Side-chain substitutions in a nanobody directed at a bacterial MIP18 family-like domain-containing protein

The target sequence was: MSDKLPEEVIPLAESGGERQPEAKRTDGKSHVDSAPGDTTDLLKESVVAALKTVYDPEIPVNIYELGLIYNIIIDEDQNVHVDMTLTSPACPAAQELPAAARRSIEHIQEVKSAHIEIVFDPPWGPDKMSDVAKVELGFM

The starting nanobody sequence was: QVQLQESGGGLVQAGGSLRLSCAASGSTSGIGAMGWYRQAPGKQREFVAISSIRYTFYAGSVKGRFTISRDNAKNTVYLQMNSLEPEDTAVYYCNVYIGRRFYWGQGTQVTVSA

Co-folded model of the target and the binder:
């Protein structure tokens, strides 16, 4: 058995993906002050928004909600590095999706450069998708 | 309250074929996606194939060789496994979404001999 998944249950409370700390979405709780000096956090939000504009050509879900983005690193000079995967190594969009992702990030004014690295470990699977994507695709 | 009954596993020579099936019974109103994962000895469980009502996904390692299909009237999902390789040896687990809950079967062994 793969590590004790209970037969009846993978309750939502246990699938910790849903419990991302609501870092915040807010305008209020933090007070204005979540902005100054937090250029990297704001830029990361912009990078995520840009990636949400890029769609897989076979699956009508953006690449971020589809779970193709494994890592986003932004250095002190605002160079962006993204580890990205594909739904399979033989995906027909293997050249176009990374290029579209890079262009979407490069359009952000504060970004100095963007680099997309394609990785296949771990292999992508549908458990990488957000709940929003799962609902859109008829899983849930 | 939901029971998953897997069948179709066994021993087969490389290059051969098997067809797995998994029938869901009990409180099955609202089944969404149904699919298959597998776990080889000493490895973590990995995704194989899954089908929602409208979309189908395969792991890259099985695409072109395996075909998932469903019979919604019987709440049953199938996995046709062709061109089997020794690396396909694993316990195969059926899984289903009902609502936001994800249920697993107990697994069926597939062994592919060289």
């Amino acid at each position: 058995m793969s590590d004790k998944l209970p037969e009846e249950v993978i309750p939502l409370a246990e699938s910790g993906g849903e419990r991302q700390p609501e870092a915040k979405r807010t305008d209020g709780k933090s007070h204005v002050d979540s902005a100054p000096g937090d250029t990297t956090d704001l830029l990361k939000e912009s990078v995520v928004a840009a990636l949400k504009t890029v769609y897989d050509p076979e699956i009508p879900v953006n690449i971020y909600e589809l779970g193709l983005i494994y890592n986003i690193i932004i250095d002190e000079d605002q160079n962006v590095h993204v580890d990205m995967t594909l739904t399979s190594p033989a995906c027909p969009a293997a050249q176009e999706l990374p290029a579209a992702a890079r262009r979407s990030i490069e359009h952000i004014q504060e970004v100095k450069s963007a680099h997309i690295e394609i990785v296949f470990d771990p292999p992508w699977g549908p458990d990488k998708m957000s709940d929003v994507a799962k609902v859109e695709l008829g899983f849930m | 309250q939901v029971q998953l009954q897997e069948s179709g596993g066994g021993l087969v020579q490389a290059g051969g074929s098997l067809r797995l099936s998994c029938a869901a019974s009990g409180s099955t109103s609202g089944i969404g996606a149904m699919g298959w994962y597998r776990q080889a000895p000493g490895k973590q469980r990995e995704f194989v194939a899954i089908s929602s009502i409208r979309y189908t996904f395969y792991a890259g390692s099985v695409k072109g060789r395996f075909t998932i299909s469903r019979d919604n009237a019987k709440n049953t999902v199938y996995l046709q496994m062709n061109s089997l390789e020794p690396e396909d040896t694993a316990v195969y687990y059926c899984n289903v979404y009902i609502g936001r809950r994800f249920y697993w079967g107990q697994g069926t062994q597939v062994t592919v001999s060289a």

Residues were numbered sequentially along each chain, without an antibody numbering scheme. Every structure and outcome described here was computed, and none was measured.

The site centred on the target's C-terminus, where helical Asp131, Lys134, Glu136 and Leu137 led into a tail of Gly138, Phe139 and Met140. Target Ile59, Pro60, Gly125 and Pro126 lay alongside. In the starting model, target Phe139 was surrounded by the nanobody's Ala33 in CDR1, Ile50, Ser52 and Phe57 in CDR2, and Tyr97 in CDR3. Framework Phe47 rested against target Gly125 and Pro126. Each design below was made from the best design so far and compared with it.

1. With threonine in place of Tyr58, methionine in place of Arg100 and tyrosine in place of Phe102, the nanobody was predicted to bind far worse, and no reliable pose emerged. Of the original residues, only CDR3 Arg100 had held the target steadily, forming a salt bridge with Asp131 and packing against Met140. Methionine cannot supply that charge, which may have contributed.

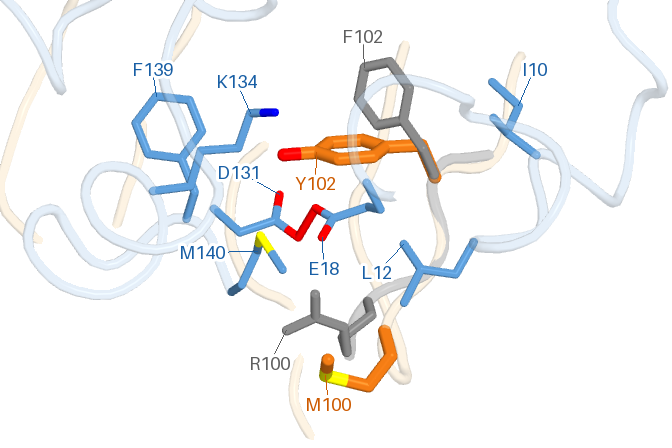
Tyr102 and Met100 laid onto the earlier pose near target Asp131, Lys134 and Met140, with old side chains gray, new ones orange and target residues blue. Dashes in these pictures mark polar contacts in a single prediction; the discussion ignores those that don't recur across predictions.

2. Isoleucine in place of Ser52, tryptophan in place of Tyr97 and threonine in place of Tyr103 made the modelled interaction much weaker, leaving the pose uncertain. Ser52 had hydrogen-bonded to the backbone of target Leu137, which an isoleucine side chain cannot do. Tyr97 had fitted against target Lys134, Phe139 and Met140, where tryptophan may have been too bulky.

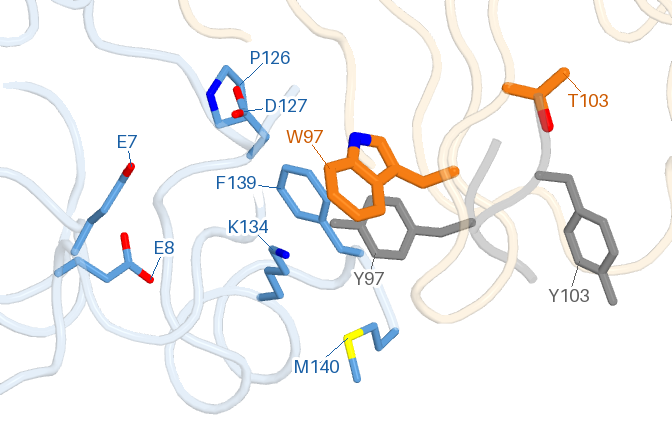
Trp97 and Thr103, shown with target Lys134, Phe139 and Met140.

3. Alanine in place of Phe57, with histidine in place of Tyr103, gave much lower predicted affinity and no dependable pose. The Phe57 ring had covered target Ile59, Leu137 and Phe139, whereas Tyr103 had made no steady contact. Loss of that hydrophobic cover was the likelier cause.

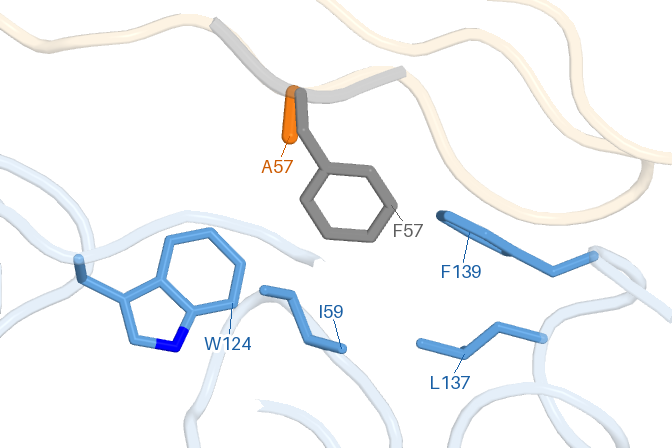
Ala57 laid onto the earlier pose beside target Ile59, Leu137 and Phe139.

4. Arginine in place of Ile53 and tryptophan in place of Phe102 were together predicted to be helpful. The larger CDR3 ring packed against target Asp127, Lys134 and Phe139, where phenylalanine had found no steady partner. Arg53 only grazed target Gly138 and Met140. The added packing offered one explanation, although neither substitution was tested alone. Both were carried forward.

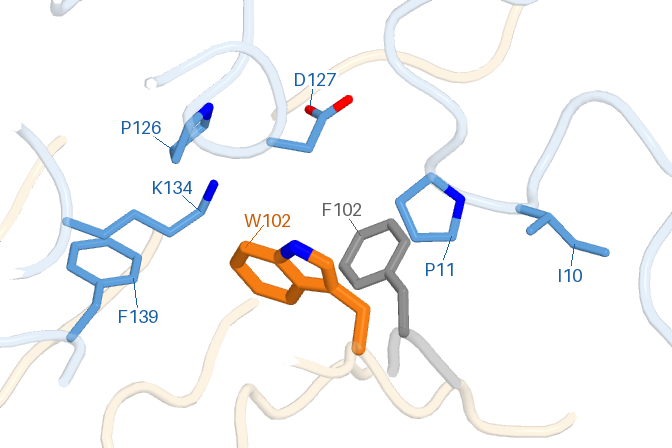
Trp102, shown with target Asp127, Lys134 and Phe139.

5. A design with serine in place of Ala33 and phenylalanine in place of Tyr97 was far inferior by the score and could not be placed with confidence. Both original residues had touched target Phe139. Adding a hydroxyl beside this nonpolar ring may have been costly, as may removing the tyrosine hydroxyl, although no hydrogen bond had been seen for it.

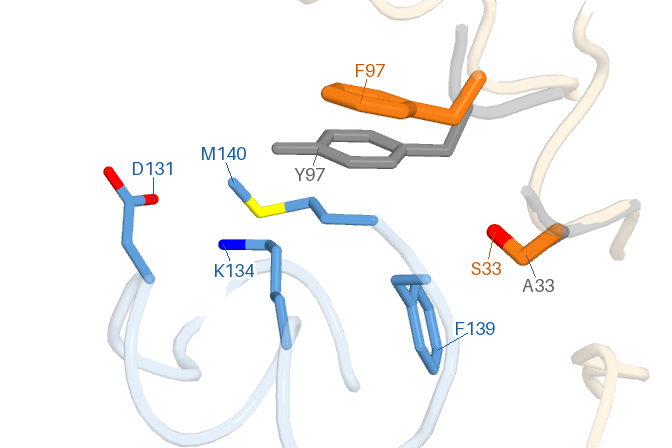
Phe97 and Ser33 laid onto the earlier pose near target Lys134, Phe139 and Met140.

6. Predicted affinity was lower with leucine in place of Ile50 and isoleucine in place of Phe57. Leu50 retained the packing against target Pro126 and Phe139. Ile57, however, reached only target Ile59 and gave up Leu137 and Phe139, suggesting that a shorter, branched side chain could not span the surface the ring had covered.

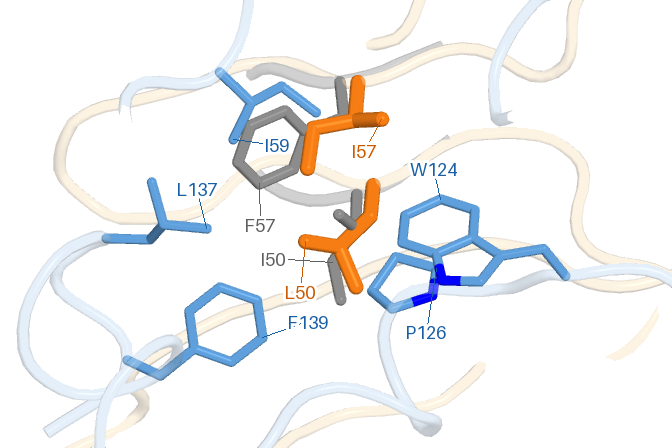
Ile57 and Leu50, shown with target Ile59, Pro126, Leu137 and Phe139.

7. Phenylalanine in place of Tyr97 and tryptophan in place of Arg100 were predicted to be very harmful, and yielded no credible pose. The pair removed a hydroxyl near target Lys134 and the positive charge that had paired with target Asp131. Phe97 was shared with design 5, which cast suspicion on it without isolating its effect.

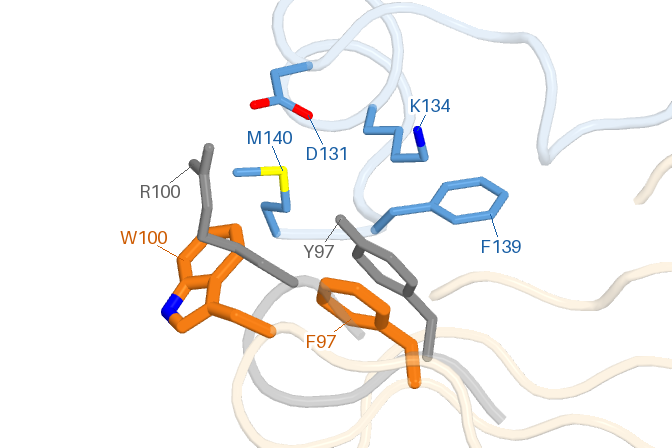
Trp100 and Phe97 laid onto the earlier pose near target Asp131, Lys134 and Met140.

8. The next design had alanine in place of Gly32, lysine in place of Arg54 and glutamate in place of Tyr55. It was predicted to bind much worse and lacked a reliable pose. Gly32 had lain close to the target's tail, and Arg54 had hydrogen-bonded to the backbone of target Val135 and Glu136. Tyr55 had packed on target Pro60 and Leu137, a nonpolar patch that probably suited a carboxylate poorly.

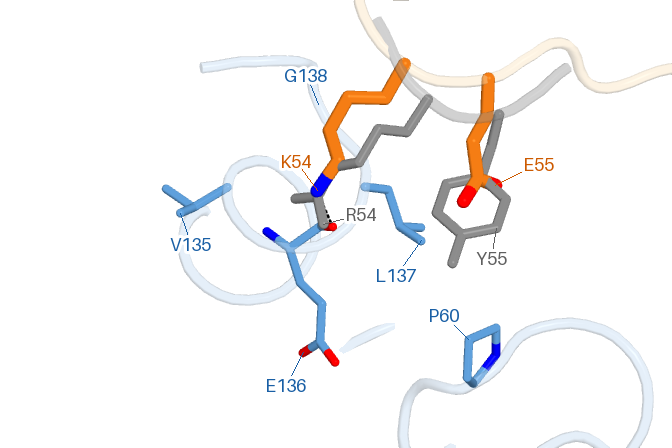
Lys54 and Glu55, shown with target Pro60, Glu136 and Leu137.

9. With lysine in place of Arg54 and isoleucine in place of both Tyr55 and Thr56, the modelled interaction became stronger. Lys54 packed against target Leu137 and Gly138 instead of forming backbone hydrogen bonds. Ile55 kept target Leu137 but lost Pro60, and Ile56 made no steady contact. Nearby, Arg53 settled against target Gly138, while Phe57 exchanged target Leu137 and Phe139 for Glu58 and Thr87. These mixed changes did not clearly explain the gain, but they showed that Lys54 could be accommodated. All three substitutions were kept.

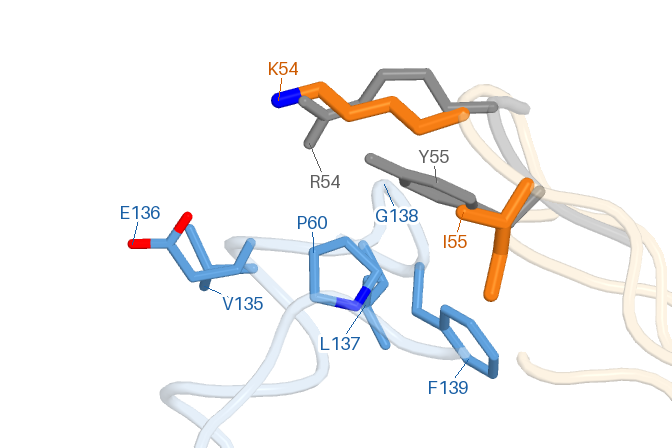
Lys54 and Ile55, shown with target Pro60, Leu137 and Gly138.

10. Aspartate in place of Ser52 and asparagine in place of Tyr97 sharply lowered predicted affinity, and the pose was unresolved. Serine can donate a hydrogen bond to the backbone of target Leu137, whereas charged aspartate cannot. Asparagine also lacks the broad ring that had lain against target Lys134, Phe139 and Met140. Either loss could have been responsible.

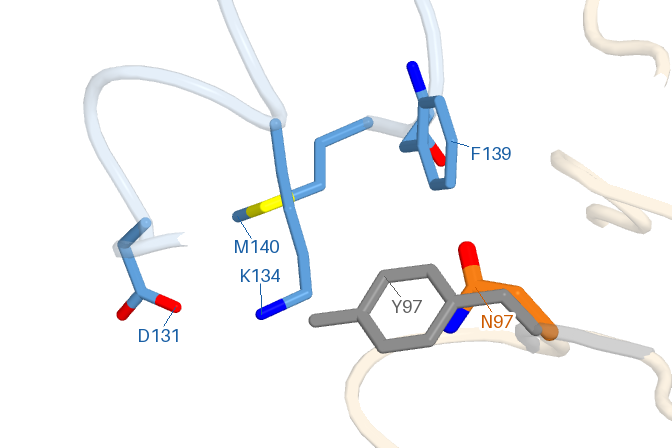
Asn97 laid onto the earlier pose near target Lys134, Phe139 and Met140.

11. Given glycine in place of Arg53 and proline in place of Phe57, the nanobody was predicted to bind far worse. Gly53 formed a main-chain hydrogen bond with target Gly138, but arginine's bond to the Met140 backbone was gone. Pro57 merely brushed target Ile59, where phenylalanine had packed against Glu58, Ile59, Thr87 and Trp124. Nanobody Tyr37 also lost target Gly125. Both substitutions removed contact surface, and proline may additionally have strained CDR2.

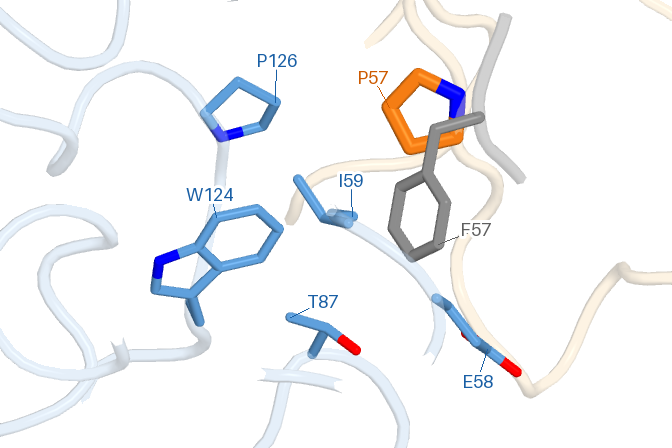
Pro57, shown with target Glu58, Ile59, Thr87 and Trp124.

12. Arginine in place of Lys54, with lysine in place of both Tyr97 and Arg100, was far inferior by the score and produced no trustworthy pose. Arg54 had been accommodated in earlier designs, and Lys100 preserved the charge of a residue that had been packing on target Met140. Lys97 was therefore the likeliest culprit, since it replaced an aromatic ring with a positive charge beside target Lys134.

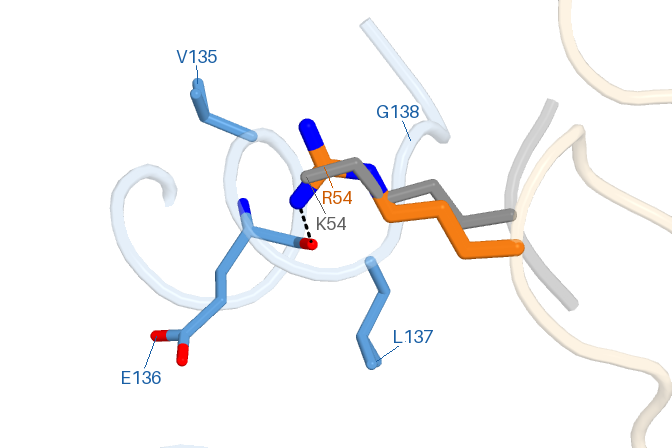
Arg54, shown with target Val135, Glu136, Leu137 and Gly138.

13. Arginine in place of Lys54 and glutamine in place of Trp102 raised predicted affinity. In a shifted pose, Arg54 formed a salt bridge with target Glu136, hydrogen-bonded to its backbone and packed against Leu137. Nanobody Ala33 and Arg53 gained main-chain hydrogen bonds with target Phe139 and Gly138, respectively, and Ser52 packed on Gly138. Gln102 made no steady contact, and framework Tyr37 and Gln44 lost their hydrogen bonds to the target. A closer grip on the tail apparently outweighed these losses, so the tryptophan's packing was dispensable in this setting. Both substitutions were retained.

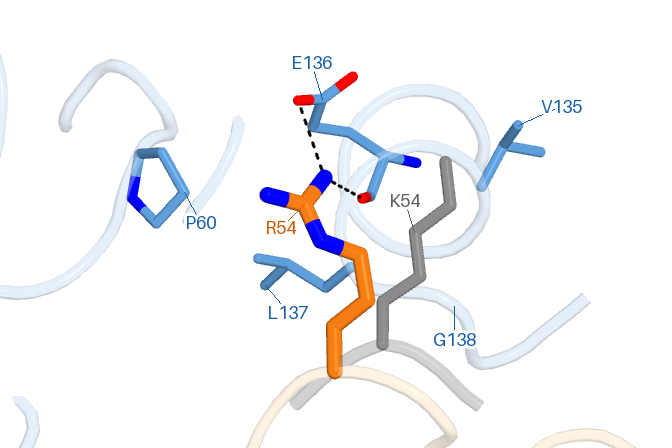
Arg54, shown with target Glu136, Leu137 and Gly138.

14. Isoleucine in place of Arg53 and phenylalanine in place of Gln102, both returns to the starting sequence, weakened the modelled interaction greatly. Ile53 still touched target Gly138 but lacked arginine's hydrogen bonds to the Gly138 and Met140 backbone. The pose moved, breaking the bond from Ala33 to target Phe139 and the salt bridge from Arg54 to target Glu136, and Phe57 lost target Met129. New packing between Phe102 and target Asp127 evidently did not compensate.

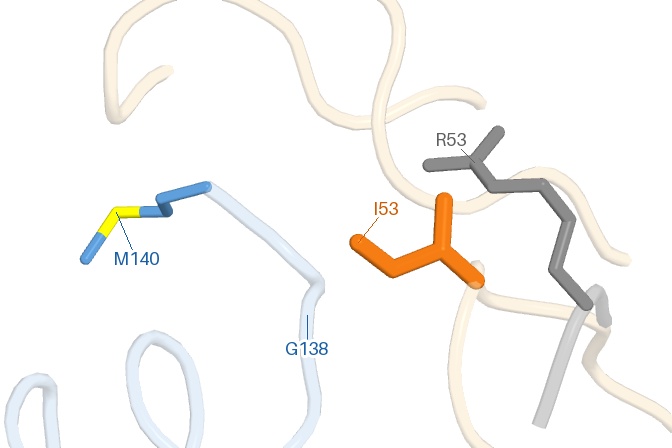
Ile53, shown with target Gly138 and Met140.

15. Lysine in place of Gly32, combined with isoleucine in place of Arg53, was predicted to be harmful. Lys32 packed against target Phe139 and Met140, reaching further than glycine had. Yet the pose again shifted, and the Arg53 and Ala33 hydrogen bonds and the Arg54 salt bridge again disappeared. Because Ile53 was common to this design and the previous one, arginine probably helped to hold that network together.

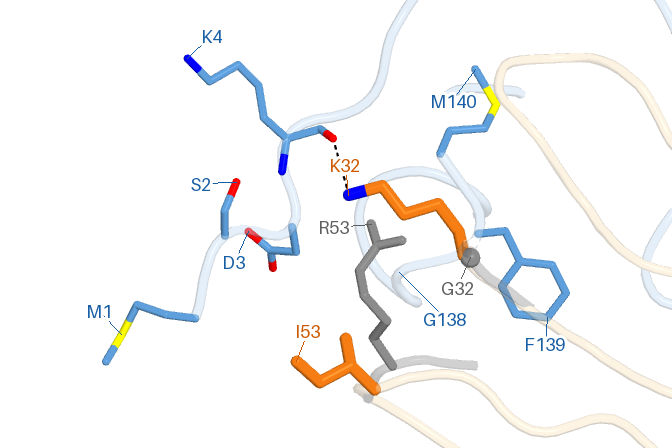
Ile53 and Lys32 near target Gly138, Phe139 and Met140, with the old binder laid onto the new pose.

16. The design with aspartate in place of Ile50 and tyrosine in place of Arg54 was predicted to bind worse. Asp50 remained against target Pro126 and Phe139, where burying a charge was probably unfavorable. Tyr54 packed on target Leu137 and Gly138 but made neither of arginine's polar contacts with Glu136. As the pose shifted, Ile55 also lost target Leu137.

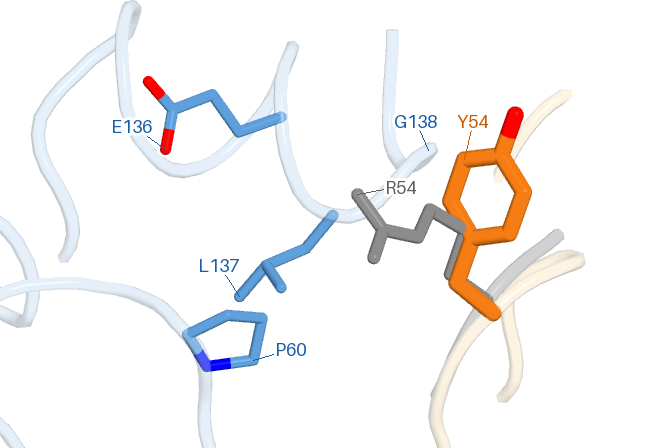
Tyr54, shown with target Glu136, Leu137 and Gly138.

17. Glycine in place of Ser52, tyrosine in place of Phe57 and asparagine in place of Tyr58 left predicted affinity much lower. Gly52 lost the hydrogen bond to target Leu137 and scarcely touched the tail, and Asn58 made no steady contact. Tyr57 hydrogen-bonded to target Thr87 and packed on Glu58 and Ile59, but left Trp124, Met129, Leu137 and Phe139. In the altered pose, Arg54 traded its salt bridge for bonds to the target backbone, and Gln44 bonded to target Asp121. The new polar contacts apparently could not replace the lost packing and anchoring.

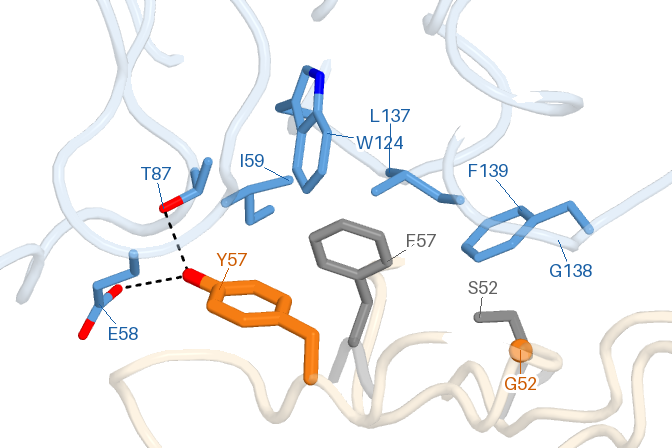
Tyr57 and Gly52, shown with target Ile59, Thr87, Trp124, Leu137 and Phe139.

Design 13 was the best overall, with a confidently modelled interface, and was predicted to bind far better than the starting nanobody. It differed from the start by Arg53, Ile55, Ile56 and Gln102.

Its sequence was: QVQLQESGGGLVQAGGSLRLSCAASGSTSGIGAMGWYRQAPGKQREFVAISSRRIIFYAGSVKGRFTISRDNAKNTVYLQMNSLEPEDTAVYYCNVYIGRRQYWGQGTQVTVSA

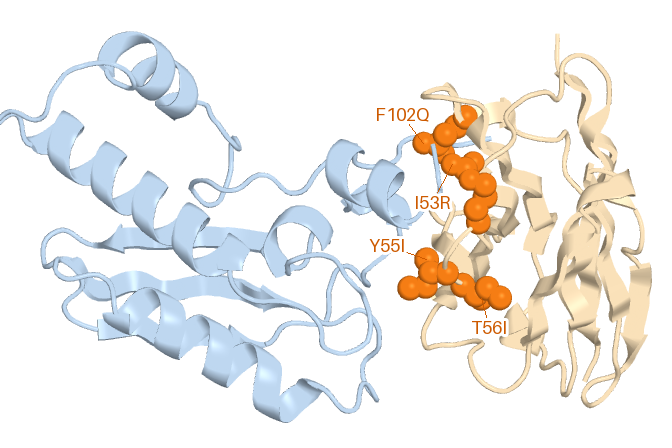
The whole final complex, with the target pale blue, the nanobody pale orange and side chains that differ from the start as orange spheres.

The predictions favored a binder that enclosed target Phe139 with nonpolar groups while hydrogen-bonding to the backbone of the tail. On the nanobody, this meant small Ala33, hydrophobic Ile50 beside target Pro126, Phe57 spanning the surface from target Ile59 to Phe139, and Tyr97 against target Lys134 and Met140. Phe47 and Ile55 extended the packing to target Gly125 and Leu137, respectively. The polar anchors were the small Ser52 hydroxyl at target Leu137, Arg53 at Gly138 and Met140, and Arg54 and Arg100 paired with the acidic Glu136 and Asp131. Lysine was also accommodated at position 54, and positions 56 and 102 needed no steady target contact.

The predictions disfavored smaller or more polar residues at nanobody position 57, acidic ones at 50, 52 and 55, a return to isoleucine at 53, and every replacement tried for Ser52, Tyr97 or Arg100. Since substitutions always came in groups, these preferences remained inferences from recurring patterns.